Tuning a nanobody against a fungal inhibitor I9 domain

The target was an inhibitor I9 domain-containing protein from Mortierellaceae, or possibly one domain of it: MTSDNAAKTHNKVIVVFKEGTKQEEITKAENDVIAKGGEITQRYTSALLGFAASLPDDSVQTLIAHPQVNYIEPDGPVSAYAKKLIA

The starting binder was a 125-residue nanobody: QVQLVESGGGSVQAGGSLRLSCAASGTTSLVLTYGWFRQAPGKEREGVAALYTLISSTYYADSVKGRFTVSLDNAKNTVYLQMNSLKPEDTALYYCAASKRMTNLYFEPSSYDYWGQGTQVTVSA

Folding the sequences together gives this model.
């Protein structure tokens, strides 16, 4: 029996956590992304708490429900550039 | 930026149906949430339906659940609100809204940065 999940769509996003979220919780979320087949492409630790990632749809659904996630936004050249300038 | 233009409003008798359209243009590939809101005279704007674009999840206010359906046509960048079994209480100015963010506060107007001008829906008894 063949599986049809070999080429899942990945979403390039920035995941932003609520102010005061501990780094350990962010790291655990990063590891969960990796376990689901995603990739962390940038980590943020100063002006913005969170990370940029390439996420499968399953991971997007989990993260939007995560109690410490504030919001998710698209990761584009302008957004990534602006984040690097303020980091 | 994102521009939103609603259409499809009108007058209908109770029990009838209407389909609203929201044509989106501009940087629509960055929109992660669409919402439909409505405002009756003298009342606050309230969320009616919402849609996440990345995972195609939809949400509805209790007052419209089972009667209204929100959907997105990605090829046309158009969001629809199918409104069935309309009641006089559904009479309002209906707004389409868009955000470049996902949050779980999808019925809060403050979650949205882009708004259409609205289309009037009038349901007579």
């Amino acid at each position: 029996m063949t599986s049809d999940n070999a080429a899942k769509t990945h979403n390039k996003v920035i995941v932003v956590f609520k102010e005061g979220t501990k780094q350990e919780e962010i790291t655990k979320a990063e590891n969960d992304v990796i376990a689901k087949g995603g990739e962390i492409t940038q980590r943020y630790t100063s002006a913005l708490l969170g990370f940029a990632a390439s996420l499968p749809d399953d991971s997007v659904q989990t993260l939007i429900a995560h109690p410490q996630v504030n919001y998710i936004e698209p990761d584009g050249p302008v957004s990534a550039y602006a984040k690097k300038l303020i980091a | 930026q994102v521009q939103l233009v609603e259409s499809g409003g009108g007058s209908v008798q109770a029990g009838g149906s209407l389909r609203l359209s929201c044509a989106a243009s501009g940087t629509t590939s960055l929109v992660l949430t669409y919402g439909w809101f409505r405002q009756a005279p003298g009342k606050e704007r309230e969320g009616v339906a919402a849609l996440y674009t990345l995972i195609s999840s939809t949400y509805y206010a209790d007052s419209v659940k089972g009667r209204f359906t929100v959907s997105l046509d990605n090829a046309k960048n158009t969001v629809y609100l199918q409104m069935n079994s309309l009641k006089p209480e559904d009479t309002a100015l209906y707004y389409c809204a868009a955000s470049k963010r996902m949050t779980n506060l999808y019925f809060e107007p403050s979650s949205y940065d882009y708004w259409g001008q609205g289309t009037q829906v009038t349901v007579s008894a």

Binding here was predicted rather than assayed, and every structure and outcome was computed. Residues are numbered sequentially along each chain, without an antibody numbering scheme.

The site combined a target helix, carrying D57, V60, Q61 and I64, with strand residues N11 and Y71 through P74. In the binder's CDR1, L30 and L32 rested on target P74, with L32 also reaching E73. In CDR2, Y52 and I55 covered the helix while L54 met target N11. CDR3 laid R101, M102 and T103 along the target strand, where M102 made a backbone-to-backbone hydrogen bond with target I72. Each mutant below was made from the incumbent, the best binder up to that point.

T103I, in CDR3, was predicted to be very harmful. The threonine had leaned on target Y71, and the mutant could not be placed on the target with confidence. Isoleucine keeps threonine's branching but adds bulk and lacks the hydroxyl, so this position may need something small or polar.

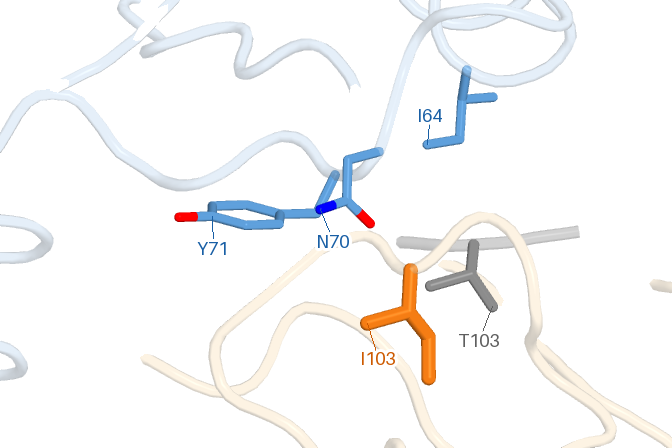
Binder T103I near target I64, N70 and Y71, with the old side chain in gray, the new one in orange and target residues in blue. Each close-up shows one of several predicted models, with close polar atoms joined by dashes; the discussion ignores those that don't recur across predictions.

The CDR2 mutant L54H underperformed badly in silico. Leucine had sat against target N11, whereas histidine left no reliable pose. A rigid, polar ring may have fitted that spot poorly, even beside a polar target residue.

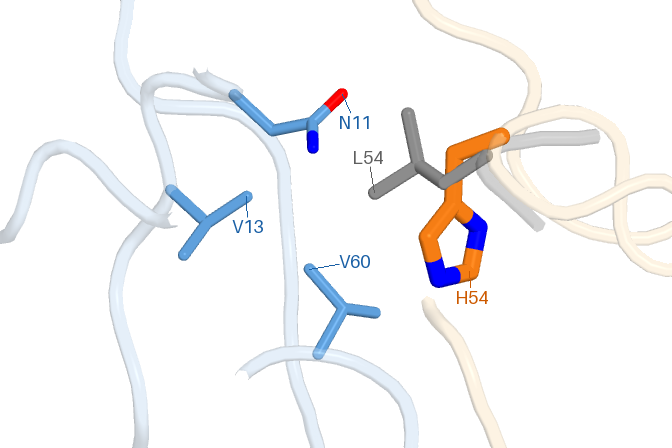
Binder L54H, laid onto the earlier design's pose, with target N11, V13 and V60.

Pairing L30M in CDR1 with N104R in CDR3 was computed to be favorable, and this mutant became the incumbent. M30 kept leucine's contact with target P74. N104 had only grazed target I64, but R104 lay against I64 and P67 and hydrogen-bonded to the target backbone at I64, H66, P67 and V69. Arginine's reach and hydrogen-bond donors suit the exposed carbonyls where a helix ends, which plausibly outweighed the nearby positive charge of target K18. Neither mutation was tested alone, so the credit belongs to the pair.

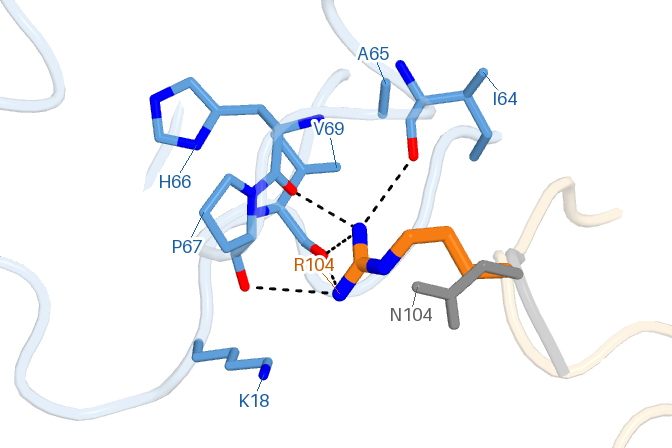
Binder N104R with target K18, I64, A65, H66, P67 and V69.

Together, I55S in CDR2 and M102I in CDR3 were predicted to destabilize the complex severely. I55 had covered target D57, V60 and Q61, while M102 had nestled against V60, I64 and I72. No trustworthy pose remained. Both mutations altered nonpolar contacts with the helix, and either could have been responsible.

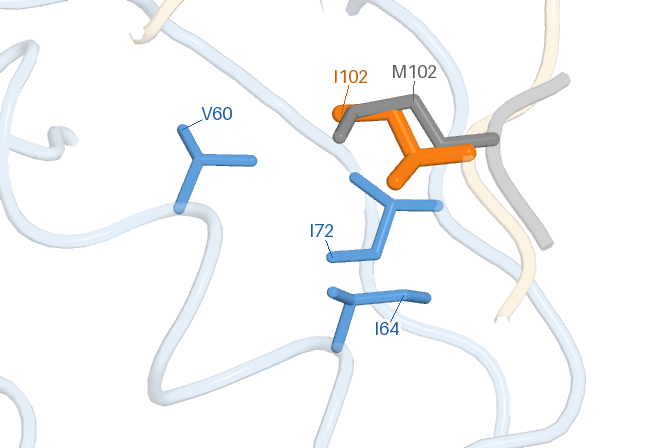
Binder M102I with target V60, I64 and I72.

Y52F in CDR2, combined with T103I, was computed to be highly unfavorable. The original residues had touched target I64 and Y71, respectively, and the mutant's placement was uncertain. Since T103I had been very harmful alone, this said little about the hydroxyl of Y52.

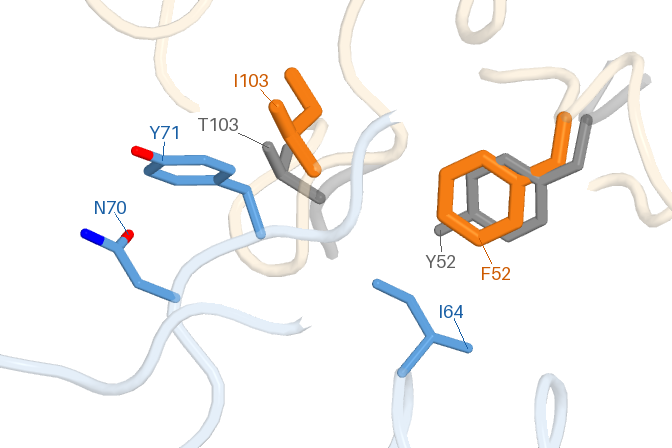
Binder T103I and Y52F with target I64, N70 and Y71.

S57K, in CDR2, outperformed the incumbent in silico and was carried forward. Serine had just brushed target Q61, and lysine found no lasting partner, so the contacts did not explain the gain.

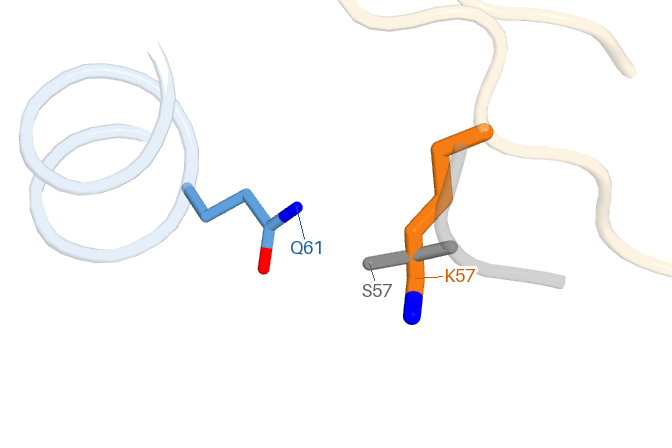
Binder S57K with target Q61.

The Y52M mutation was predicted to be harmful and was dropped. Methionine still met target I64, but contacts changed elsewhere: binder M30 picked up target V78, and binder T103 traded its contact with target Y71 for a hydrogen bond to the backbone of N70. Tyrosine may have braced the interface better than a flexible chain could.

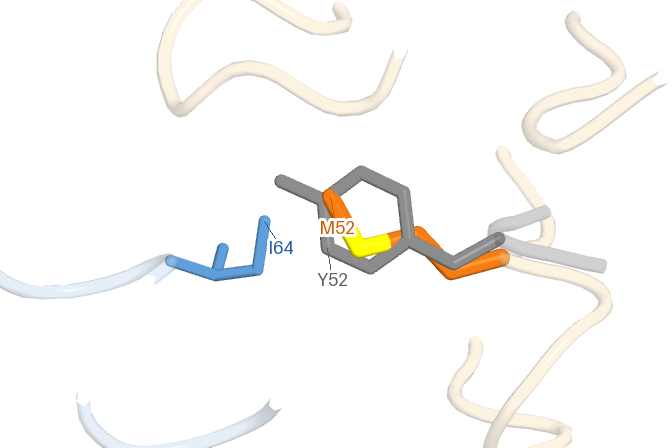
Binder Y52M with target I64.

K100S and D113R, both in CDR3, were predicted to be helpful and joined the incumbent. Binder position 100 only skimmed target I72, E73 and P74 before and after, and position 113 had no persistent target contact in either form. The contacts offered no explanation, and the two mutations' effects could not be separated.

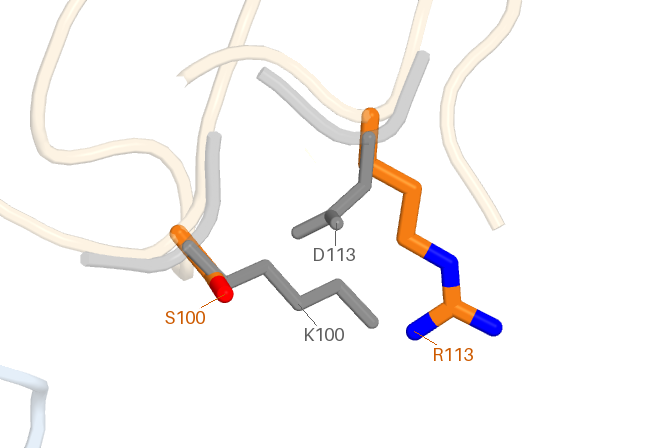
Binder K100S and D113R, with no target residue close enough to be drawn.

A mutant carrying I55Y and T103L underperformed by a wide margin in silico. With I55's contact on the target helix and T103's on target Y71 both altered, it had no convincing pose. Each replacement was larger than the original, so crowding at either site was a possible cause.

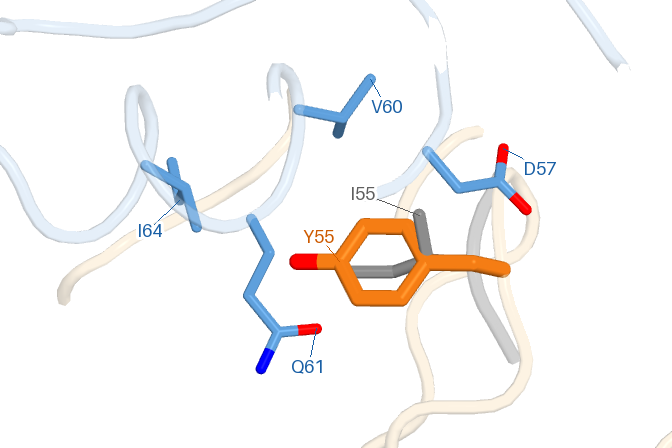
Binder I55Y, laid onto the earlier design's pose, with target D57, V60, Q61 and I64.

M102I on its own was computed to be strongly unfavorable. Isoleucine kept the backbone hydrogen bond to target I72 and the contact with I64, but no longer packed against V60 or I72. Nearby, binder R104 lost its hydrogen bonds to target I64 and P67, along with its packing against P67. Methionine's long, unbranched chain apparently fitted between helix and strand in a way that the shorter, branched isoleucine could not.

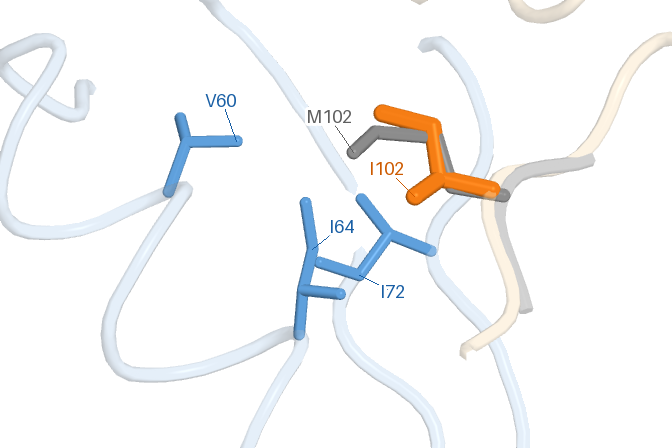
Binder M102I with target V60, I64 and I72.

In CDR1, the reversion M30L plus L32I was predicted to destabilize the complex. L30 made only glancing contact with target P74, while I32 still met E73 and P74. Farther away, binder M102 stopped packing against target I72, and binder R104 let go of target I64. The CDR1 changes may have altered how CDR3 was seated, though neither could be singled out.

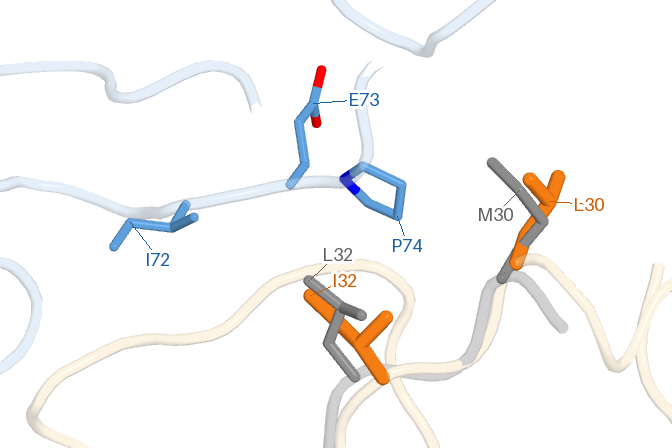
Binder L32I and M30L with target I72, E73 and P74.

R101N with R104S, in CDR3, was predicted to be severely harmful. R101 had lain against target Y71 and formed a salt bridge with E73, while R104 had bonded to the backbone around the helix's end. The mutant had no dependable pose, and its short, neutral side chains probably could not reproduce those interactions.

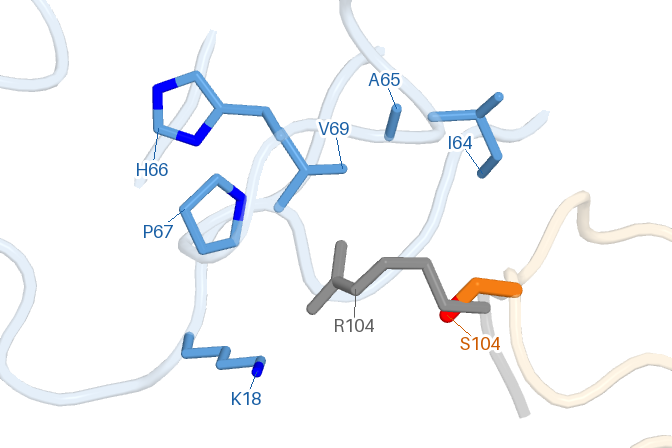
Binder R104S with target K18, I64, A65, H66, P67 and V69.

At the same positions, R101I and R104M underperformed heavily in silico. I101 still touched target Y71 and M104 touched target I64, but the salt bridge and R104's hydrogen bonds were gone, as was binder T103's contact with Y71. Nonpolar contact seemed unable to replace the polar tip of at least one of these arginines.

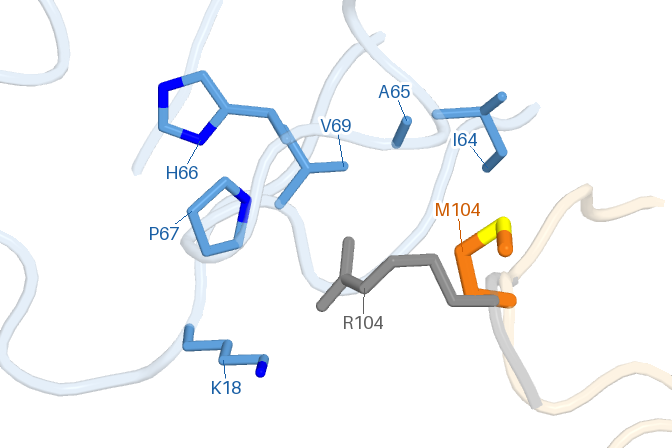
Binder R104M with target K18, I64, A65, H66, P67 and V69.

The single mutation I55K was predicted to destabilize the complex greatly. Lysine formed a salt bridge with target D58 and still touched Q61, but it gave up D57 and V60, and the pose shifted. The new charge pair was apparently a poor exchange for isoleucine's fit on the helix.

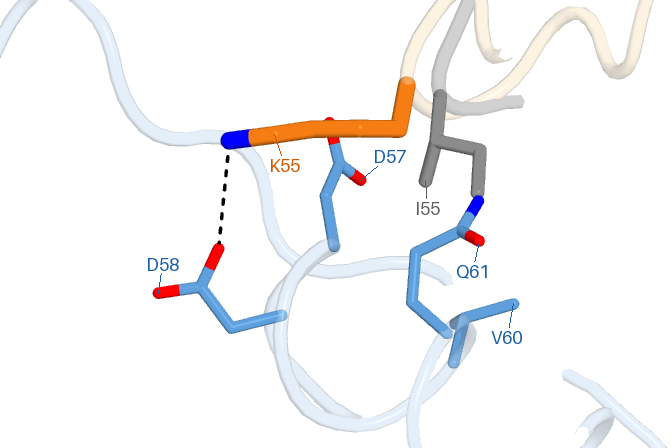
Binder I55K with target D57, D58, V60 and Q61.

Combining I55D with T103L was computed to be very unfavorable. No pose could be assigned with confidence. Aspartate would have put a negative charge beside target D57 and removed nonpolar cover from V60, but the change at T103, against target Y71, could also have been to blame.

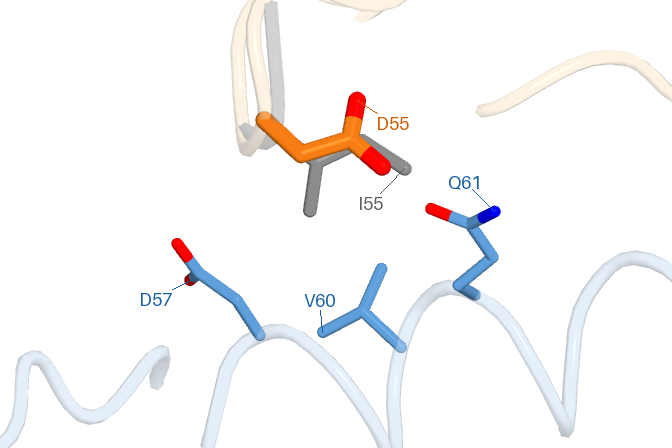
Binder I55D, laid onto the earlier design's pose, with target D57, V60 and Q61.

The adjacent mutations M102F and T103K were predicted to be highly harmful. The mutant lacked a credible pose. Phenylalanine may have been too bulky for methionine's place among target V60, I64 and I72, or lysine too long for threonine's place beside Y71.

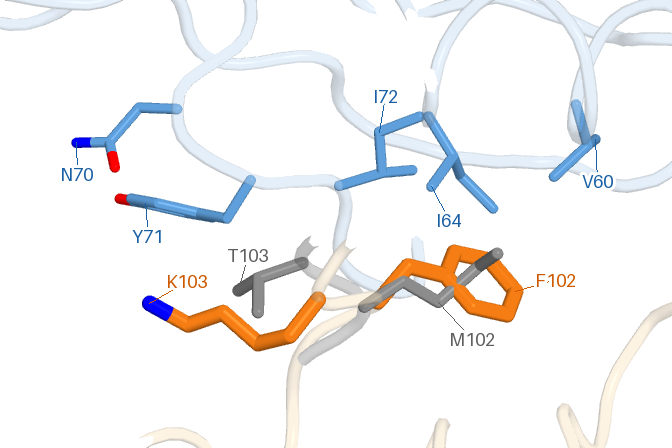
Binder M102F and T103K with target V60, I64, N70, Y71 and I72.

R104K with E108S, both in CDR3, was predicted to be harmless but no real advance, so the incumbent stayed. K104 kept the contact with target A65 and the hydrogen bonds to the backbone of H66 and V69, while losing I64 and P67. Binder T103 also lost target Y71, and position 108 had no steady partner before or after. Lysine seemed able to do much of arginine's job, at least alongside E108S.

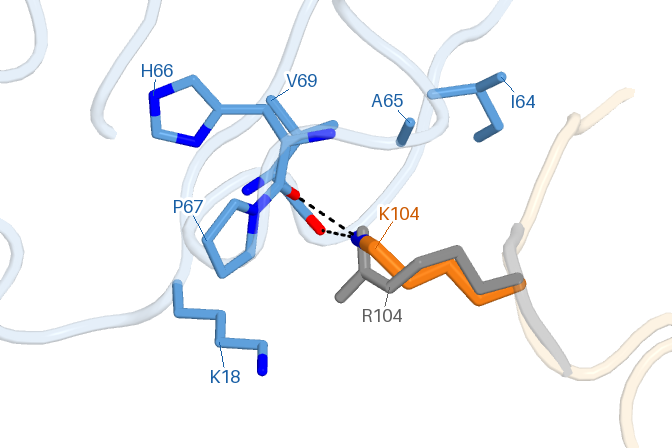
Binder R104K with target K18, I64, A65, H66, P67 and V69.

The best design overall carried L30M, S57K, K100S, N104R and D113R. It far outperformed the starting nanobody in silico, and its interface was predicted with confidence.

Its sequence was: QVQLVESGGGSVQAGGSLRLSCAASGTTSMVLTYGWFRQAPGKEREGVAALYTLISKTYYADSVKGRFTVSLDNAKNTVYLQMNSLKPEDTALYYCAASSRMTRLYFEPSSYRYWGQGTQVTVSA

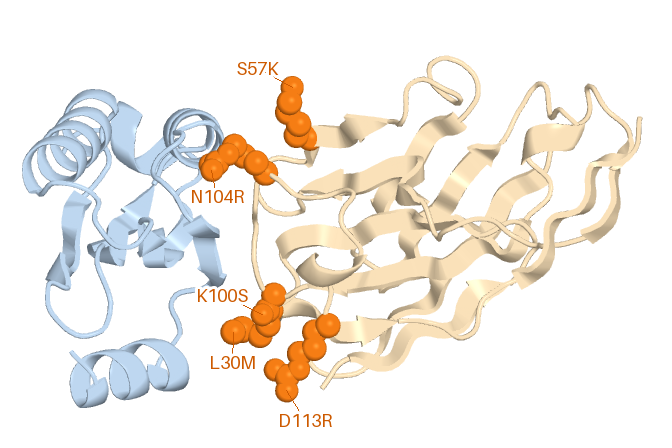
The whole final complex, with the target in pale blue, the binder in pale orange and side chains that differ from the start as orange spheres.

Against this target, the predictions favored a binder anchored by CDR3 positions 101 to 104. That meant an arginine at 101 to pair with target E73, a flexible methionine at 102 between helix and strand, and a small threonine at 103 beside target Y71. At 104 they favored a long, positively charged hydrogen-bond donor, arginine or perhaps lysine, to reach the backbone where the target helix ends. Around that core, they preferred Y52 and I55 on the helix, L54 against target N11, and M30 and L32 over target P74. S57K and the K100S/D113R pair helped for reasons the contacts did not reveal.

The clearest things to avoid, each predicted from a single mutation, were isoleucine at 102 or 103, histidine at 54, lysine at 55 and, less severely, methionine at 52. The predictions also argued against replacing both R101 and R104 with neutral residues, and against giving up nonpolar contact on the target helix for a new salt bridge.